The surface this nanobody covers combines strands, helices and the loops beside them, with acidic side chains set among aromatic and small nonpolar ones. It belongs to a GIY-YIG catalytic domain protein from Olsenella.

Target sequence: MDEGAGHYYVYVMTCADGSLYSGMTTDAVRRVREHLSRGTRSARYTRSHPVTGVAALWEAPDRSSASRLEWRLHHMTRSQKDRLVAHPRDAGHEFVAYDEAVRMAIWNSARTS

Starting nanobody: QVQLVESGGGLVQAGGSLRLSCAASGNISKDALFGWYRQTPGSQRELVATILSRYGDFAGNTNYVDSVKGRFTISGDNAKNTVYLQMSSLKPEDTAVYYCNLYQMGTYGKGALNYWGQGTQVTVSS

The two are predicted to dock like this:
Amino acid sequence: MDEGAGHYYVYVMTCADGSLYSGMTTDAVRRVREHLSRGTRSARYTRSHPVTGVAALWEAPDRSSASRLEWRLHHMTRSQKDRLVAHPRDAGHEFVAYDEAVRMAIWNSARTS
Amino acid sequence: QVQLVESGGGLVQAGGSLRLSCAASGNISKDALFGWYRQTPGSQRELVATILSRYGDFAGNTNYVDSVKGRFTISGDNAKNTVYLQMSSLKPEDTAVYYCNLYQMGTYGKGALNYWGQGTQVTVSS
């Protein structure tokens, strides 16, 4: 079983109305591109709430860890989510938090075709 | 694990061109963010441009700071594992030490996530 070869990311997107959308993916650039397209591969939420940026990005050690962090994000209050986004290492020692330079590069890459 | 070696700096008159190279050796992750930064004495390093490598492919996923847009181009050569910064229409304010940077993703923290080259001096005379 080679789960260590997979790459699991958890992300928080900002939306035009000021809301936050969280999810997980194995390919951050592809997923952001899908959200930007607002087509059949985007989330139902982001079709009606255009994304404007990547507020947070973590790499998880495996799918289970990514799913648990995604579940936590979905069950946080907005205030809790804002706090975690501002202090991303608080997600846990098992996650690698990516800084603004990386998040901006992913965002810009997704916006170009 | 990964070593970055810059080259191509030098002295050039305003309006001229230079091409910087950053040769990477070692094991590069499938998701790698290469960047050029620059620094003048007494200042922090500033981002100039980035290019995202996906599975060793530099498919034109680039980003530039506003001050260099239209004048600088970042690119990559998969076969040589090398990233370039083509600088044209150079101005005296472009004078700085230019550093190559690599940020590795998808390694889950194995090895260093962030690598810097030694830097190469670019001097633009008026």

Every structure and binding effect here is a prediction rather than a measurement, and may be mistaken. Numbering runs sequentially along each chain, not by an antibody scheme.

At the start, the binder's CDR3 loop lies against the target's His7, Tyr9, Glu59 and the stretch from Glu94 to Val102. In CDR1, Leu33 rests on target Ala105, and in CDR2, Arg54 forms a salt bridge with target Asp27. Replacements always refer to the binder, and each trial is compared with the working design, the best so far.

What happens when CDR3 takes Tyr103Gln, Tyr108Gly and Lys110Pro?

Result: a large predicted gain. Tyr103 packs on the target's Tyr98 and Val102; glutamine keeps the Val102 contact, and its amide hydrogen-bonds to Asp99. Removing the ring at 108 gives up packing on target Glu59, Ala60, Pro61 and Glu94, and a hydrogen bond to the Glu94 backbone. Glycine, however, keeps the backbone bond to Glu59 and adds one to His7. Pro110 brushes target His93, Glu94 and Val96, where lysine has no steady partner.

The pose also shifts: binder Leu33 reaches target Ala101, Arg54 reaches Val29, and Gly106 loses its backbone bond to Tyr98. A less bulky loop may settle better, though no single replacement can take the credit. All three enter the working design.

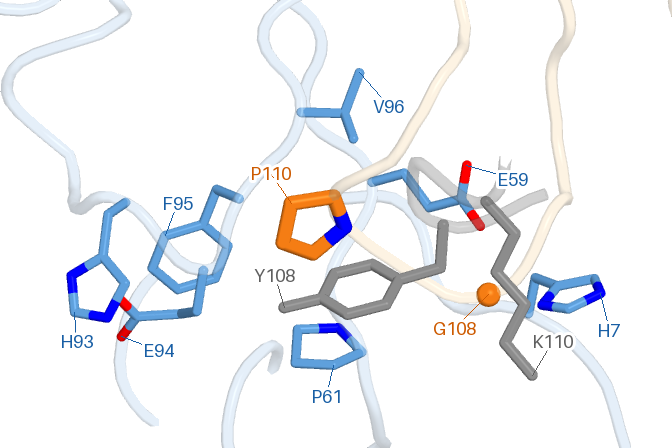
Tyr108Gly and Lys110Pro near His7, Glu59 and Glu94, with old side chains gray, new ones orange and target residues blue. Each close-up shows one of several predicted models, with close polar atoms joined by dashes; the text follows the consensus of the predictions, so the two can differ.

How do the conservative replacements Arg54Lys and Met105Leu fare?

Result: the pair brings a predicted loss. Arg54 bridges to target Asp27 and packs on Val29, despite the like charge of Arg33 nearby; lysine only grazes Asp27 and Val29. Leu105 keeps methionine's contact with target Tyr98 and adds Val102. The lost salt bridge is the likelier cause, suggesting that arginine's reach and broad charged tip matter. Neither replacement is kept.

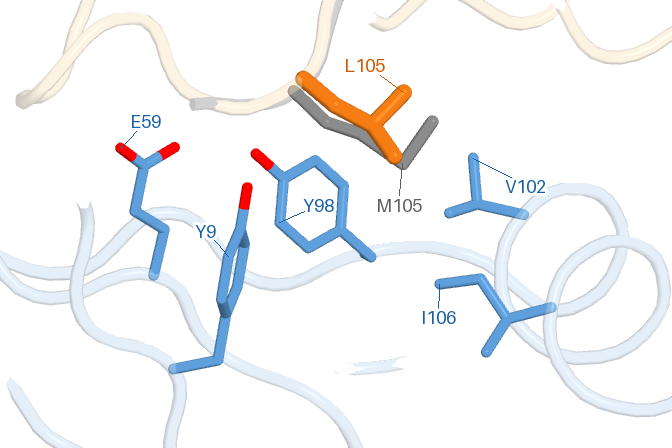
Met105Leu beside target Tyr98 and Val102.

What about Thr50Tyr with Arg54Met, both in CDR2?

Result: the predicted loss is large. No reliable binding pose emerges, so explanations here, and wherever this happens, are inferences from the working design's contacts. Methionine cannot form a salt bridge with target Asp27, and tyrosine adds bulk where Thr50 just reaches Ala101.

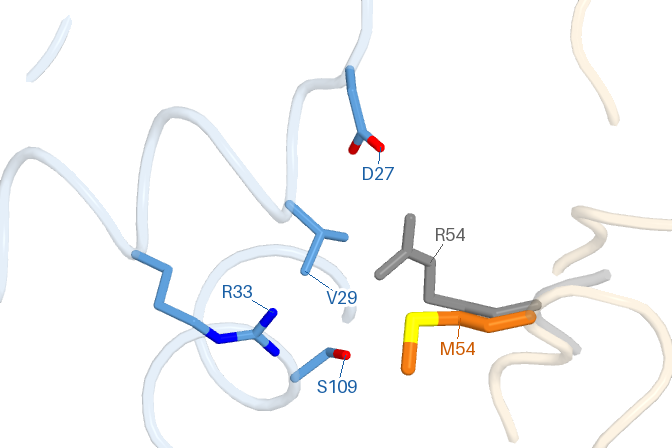
Arg54Met overlaid on the earlier pose, near target Asp27, Val29 and Arg33.

Where do Thr50Ser, Tyr55Phe and Gly108Ser lead?

Result: to a large predicted loss, with no dependable placement. Thr50 and Tyr55 only skim target Ala101 and Asp27, while Gly108 bonds through its backbone to His7 and Glu59. Serine might disturb that backbone's shape, although the hydroxyl removed from 55 could also matter.

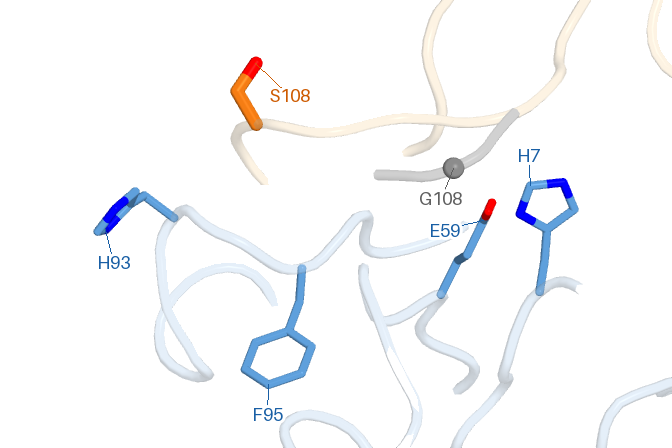
Gly108Ser overlaid on the earlier pose, near target His7 and Glu59.

Suppose we introduce Leu52Tyr, Tyr55Trp and Gly106Trp?

Result: predicted binding suffers a large loss, and the pose becomes uncertain. Gly106 lies close enough to bond its backbone to target His7, Tyr9 and Glu59, which probably leaves little room for tryptophan. The other rings enlarge light contacts, at 52 with Ala105 and Ser109 and at 55 with Asp27.

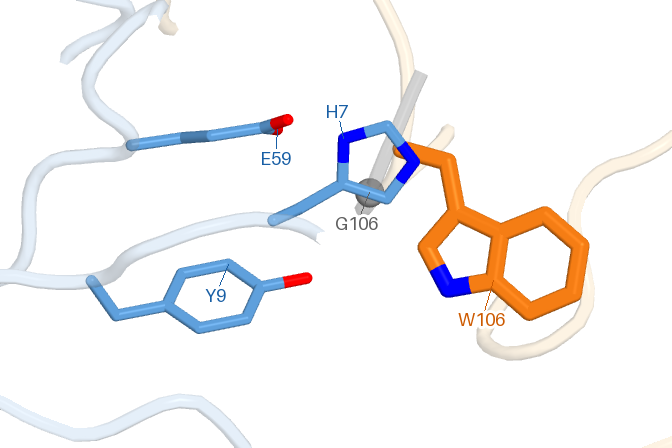
Gly106Trp overlaid on the earlier pose, near target His7, Tyr9 and Glu59.

What follows from Leu33Phe, Gln103Ser and Thr107His?

Result: a large predicted loss, without a trustworthy complex. Phenylalanine may overfill the place where Leu33 meets target Ala101, Val102 and Ala105. Serine is probably too short to copy Gln103's bond to Asp99, and histidine could disturb Thr107's backbone bond to Glu59.

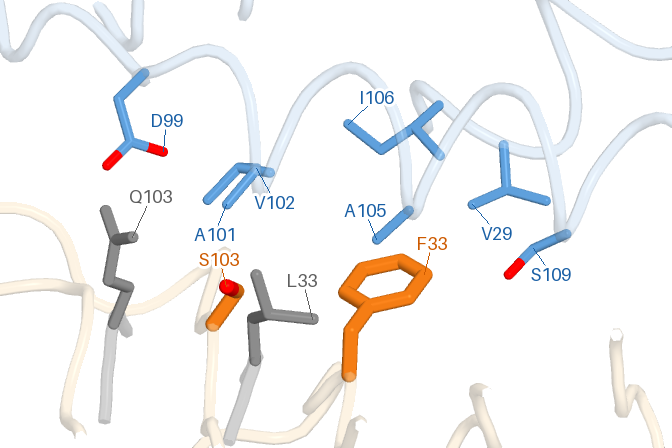
Leu33Phe and Gln103Ser near target Asp99, Ala101, Val102 and Ala105.

How does the binder respond to Thr50Ile, Gly106Ser and Gly108Ser?

Result: with a large predicted loss and no settled pose. Both glycines hold target His7 and Glu59 through their backbones. Glycine allows close approach and unusual backbone angles, so even serine may be intrusive. Isoleucine, near target Ala101, is a further suspect.

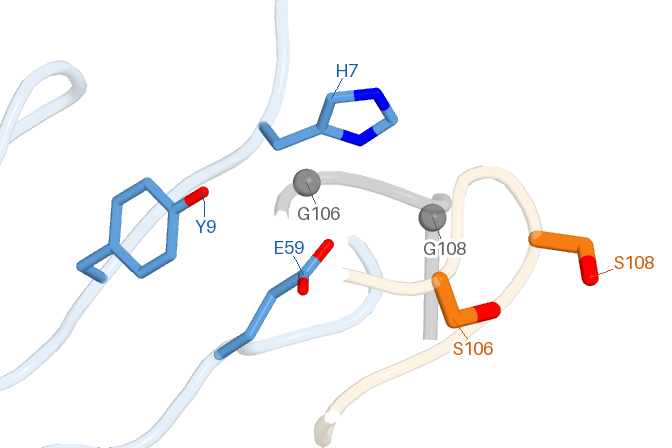
Gly106Ser and Gly108Ser overlaid on the earlier pose, near target His7, Tyr9 and Glu59.

And if Thr50Ile and Gly106Ser come with Leu52Ile instead?

Result: again the predicted loss is large, with the placement unresolved. Gly108 is intact, so replacing it is not necessary for this outcome. Gly106 has firmer target contacts than Thr50 or Leu52, which points toward the serine without isolating it.

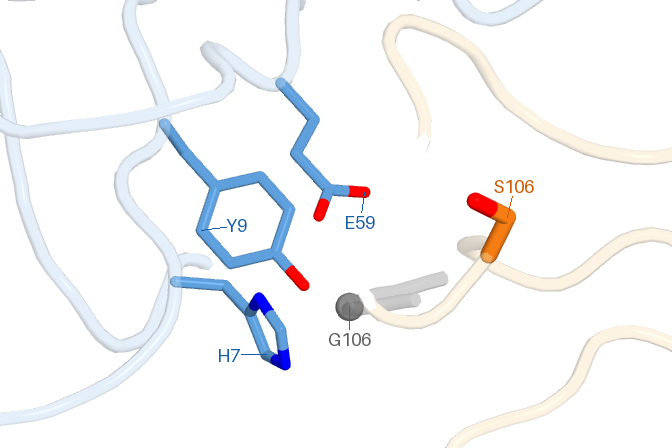
Gly106Ser overlaid on the earlier pose, near target His7, Tyr9 and Glu59.

What do Leu33Tyr, Gly106Asn and Gly109Ala do?

Result: they give a large predicted loss and no credible pose. Tyrosine brings a polar-tipped ring to the nonpolar patch around target Ala105. Asparagine may crowd the backbone bonds at 106, while alanine could restrict the loop where Gly109 skims target Glu59 and Val96.

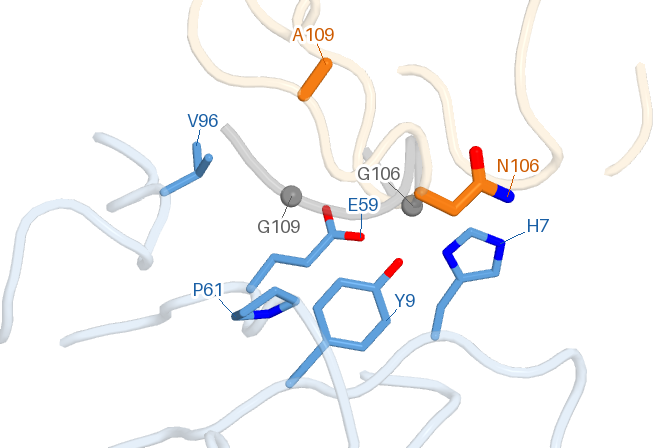
Gly106Asn and Gly109Ala near target His7, Tyr9, Glu59 and Val96.

Now consider Gly106Asp, Thr107Ile and Gly109Ser: which way does the prediction move?

Result: toward a large loss, with no clear pose predicted. All three original residues adjoin target Glu59, with 106 and 107 bonding to it through their backbones. Aspartate adds both bulk and a potentially repulsive negative charge.

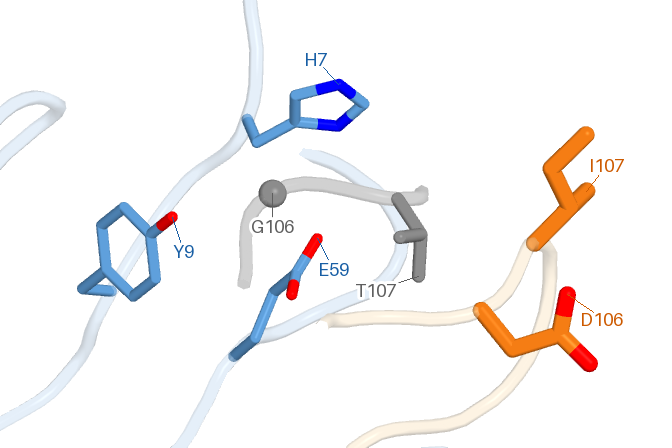
Gly106Asp and Thr107Ile overlaid on the earlier pose, near target His7, Tyr9 and Glu59.

What comes of Leu33Val, Leu52Trp and Arg54Leu?

Result: a large predicted loss, though CDR3 is untouched, and the binder cannot be placed reliably. Valine may fall short of the target helix carrying Ala105, tryptophan may crowd it, and leucine has no charge to offer Asp27. Hydrophobicity alone seems insufficient.

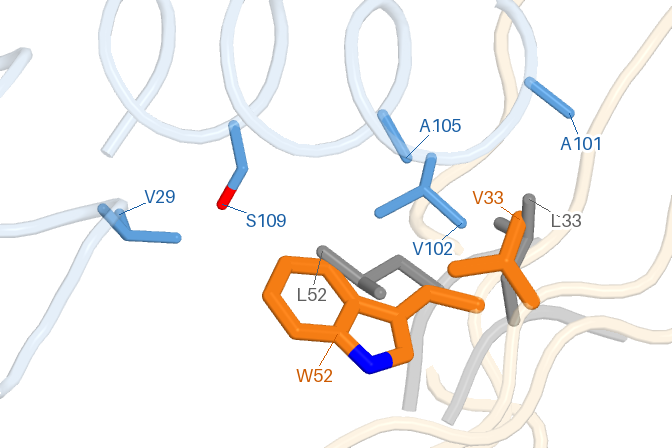
Leu33Val and Leu52Trp near target Val29, Ala105 and Ser109.

How do Gly106Pro and Leu113Ile play out?

Result: this pair shows a large predicted loss, leaving the pose in doubt. Proline has no backbone amide hydrogen and restricts the chain, a likely problem where Gly106 bonds to the target. Isoleucine looks milder, reshaping a side chain that rests on target Val96.

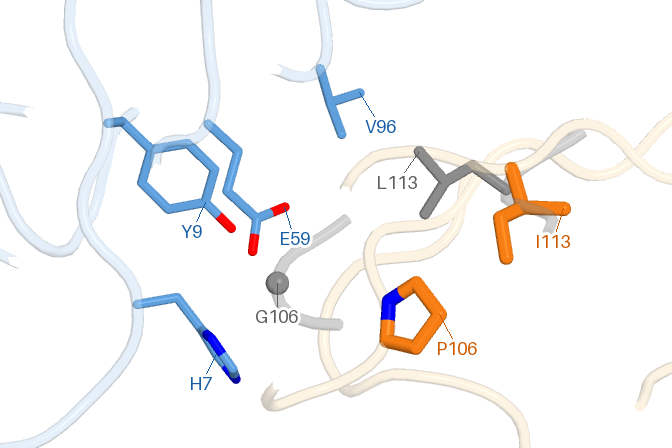
Gly106Pro and Leu113Ile overlaid on the earlier pose, near target Tyr9, Glu59 and Val96.

What should we expect from Gly106Glu, Gly108Tyr and Gly109Val?

Result: a large loss is predicted, with no convincing arrangement. Glutamate approaches the like charge of target Glu59, and all three replacements add bulk beside it. Tyr108 is accommodated in the starting design, so its return alone need not explain the vanished pose.

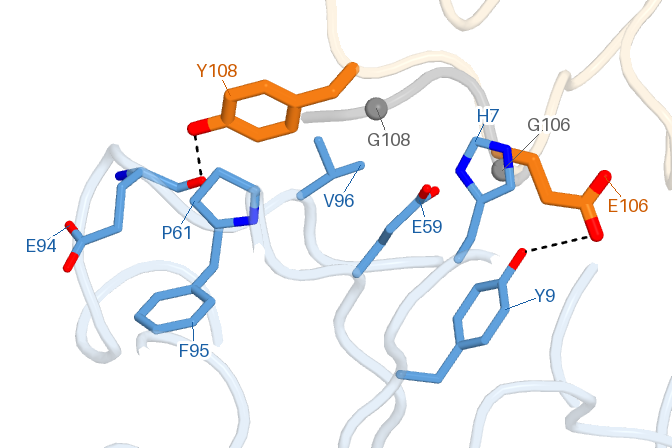
Gly108Tyr and Gly106Glu near target His7, Glu59, Pro61 and Glu94.

What is the effect of Arg54Glu, Thr107Ala and Gly108Arg?

Result: a large predicted loss and an undetermined pose. Reversing the charge at 54 should turn attraction to target Asp27 into repulsion. Arginine at 108 could in principle pair with Glu59, but it and Ala107 may disturb the existing backbone bonds there.

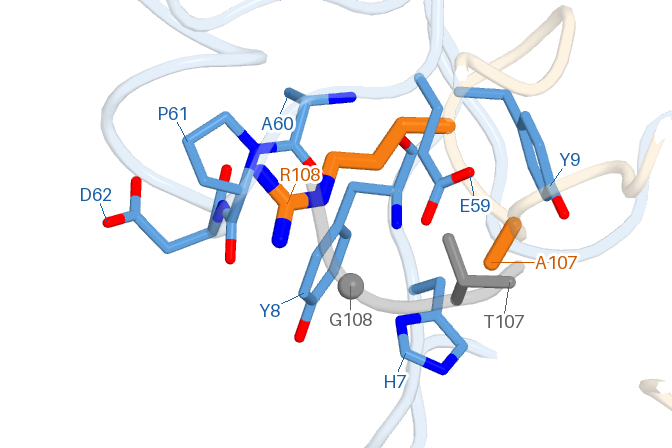
Gly108Arg and Thr107Ala overlaid on the earlier pose, near target His7, Glu59 and Pro61.

What if Arg54Leu is paired with Gly106Asp?

Result: the model predicts a large loss and finds no firm pose. Leucine removes the salt bridge to target Asp27, while aspartate puts negative charge near Glu59. Either could suffice.

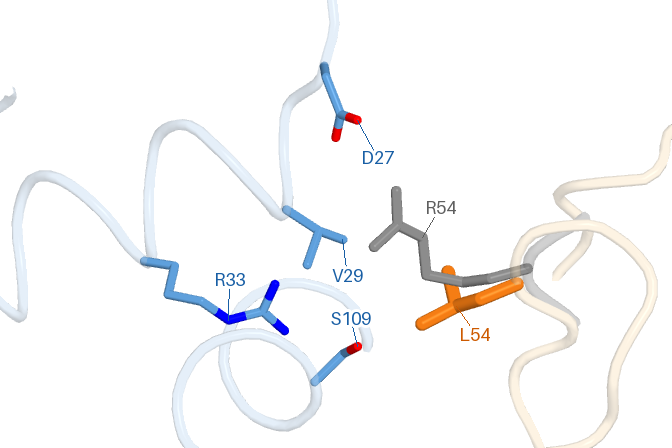
Arg54Leu overlaid on the earlier pose, near target Asp27, Val29 and Arg33.

How about Leu33Asp with Gly106Lys?

Result: another large predicted loss, again lacking a usable pose. Aspartate suits the nonpolar target Ala101, Val102 and Ala105 poorly. Lysine complements Glu59 in charge, yet every substitute tried at 106 accompanies a loss, hinting that space or backbone shape matters more.

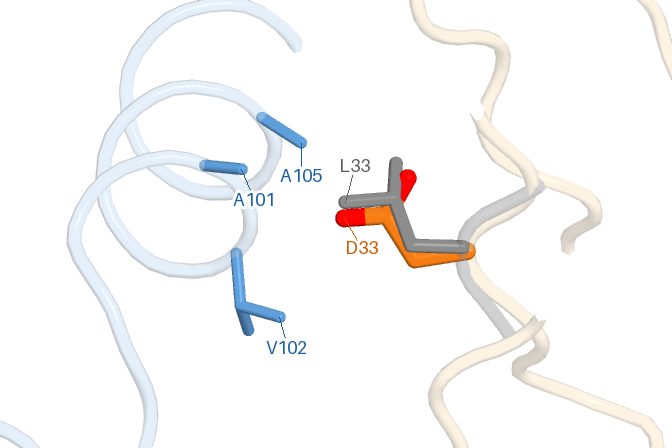
Leu33Asp overlaid on the earlier pose, near target Ala101, Val102 and Ala105.

Where do Arg54Gln and Pro110Ser leave the design?

Result: at a large predicted loss, with no assured placement. Glutamine can hydrogen-bond but cannot replace the ionic pairing with target Asp27. Pro110 only brushes the target around Glu94, so any cost of serine may come from loosening the loop.

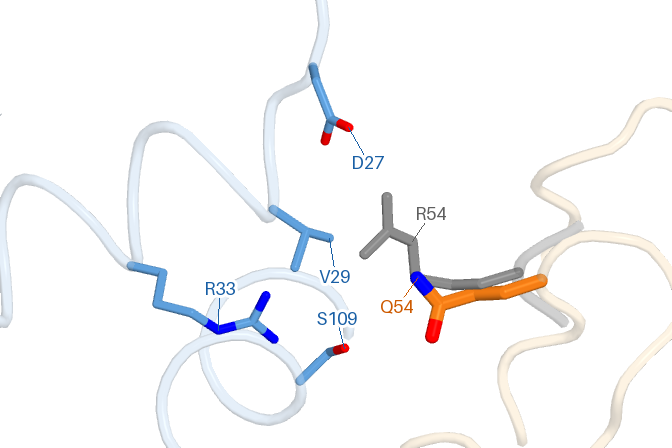
Arg54Gln overlaid on the earlier pose, near target Asp27, Val29 and Arg33.

What do Leu52Met and Leu113Tyr bring?

Result: a predicted gain. Leu52 only grazes target Ala105 and Ser109, whereas methionine packs against Ala105. Tyr113 keeps leucine's contact with target Val96 and extends to Tyr98. Elsewhere, binder Tyr55 gains a hydrogen bond to Asp27, and the Gln104 backbone gains one to Tyr98. A flexible, unbranched chain at 52 and a broader ring at 113 plausibly improve the fit, though their shares cannot be separated. Both join the working design.

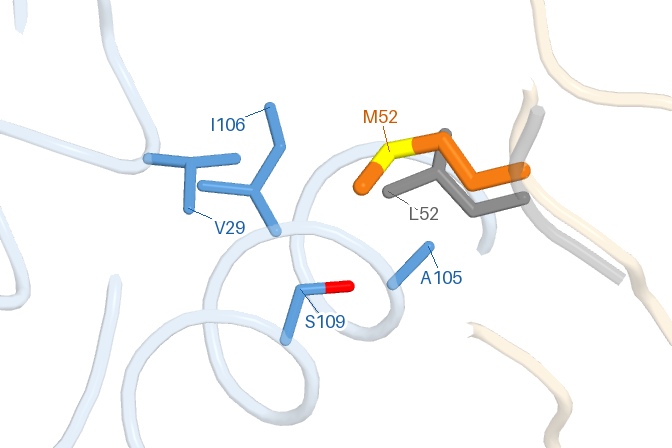
Leu52Met near target Val29, Ala105 and Ser109.

The best design overall therefore carries Leu52Met, Tyr103Gln, Tyr108Gly, Lys110Pro and Leu113Tyr. It shows a large predicted gain over the start, with moderate confidence in the modelled interface.

Final nanobody: QVQLVESGGGLVQAGGSLRLSCAASGNISKDALFGWYRQTPGSQRELVATIMSRYGDFAGNTNYVDSVKGRFTISGDNAKNTVYLQMSSLKPEDTAVYYCNLQQMGTGGPGAYNYWGQGTQVTVSS

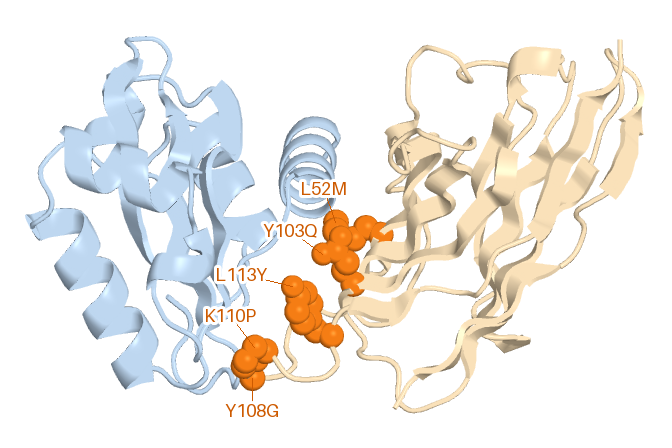
The final complex, with the target pale blue, the binder pale orange and side chains that differ from the start as orange spheres.

What does this target want from a binder? The predictions favor a slim CDR3 stretch, Gly106, Thr107 and Gly108, whose backbone bonds to target Glu59, with Gly106 also holding His7 and Tyr9. Around it they favor glutamine at 103 for target Asp99, methionine at 105 and tyrosine at 113 against Tyr98, and proline at 110 against Glu94. The target's nonpolar helix face around Ala105 suits medium-sized aliphatic chains, Leu33 and Met52, while Asp27 is served by Arg54's charge and Tyr55's hydrogen bond.

The predictions discourage any side chain at 106, renewed bulk at 108, rings or charge at 33, and replacing Arg54, even with lysine. Because every trial combines replacements, these preferences are inferred from patterns rather than established one position at a time.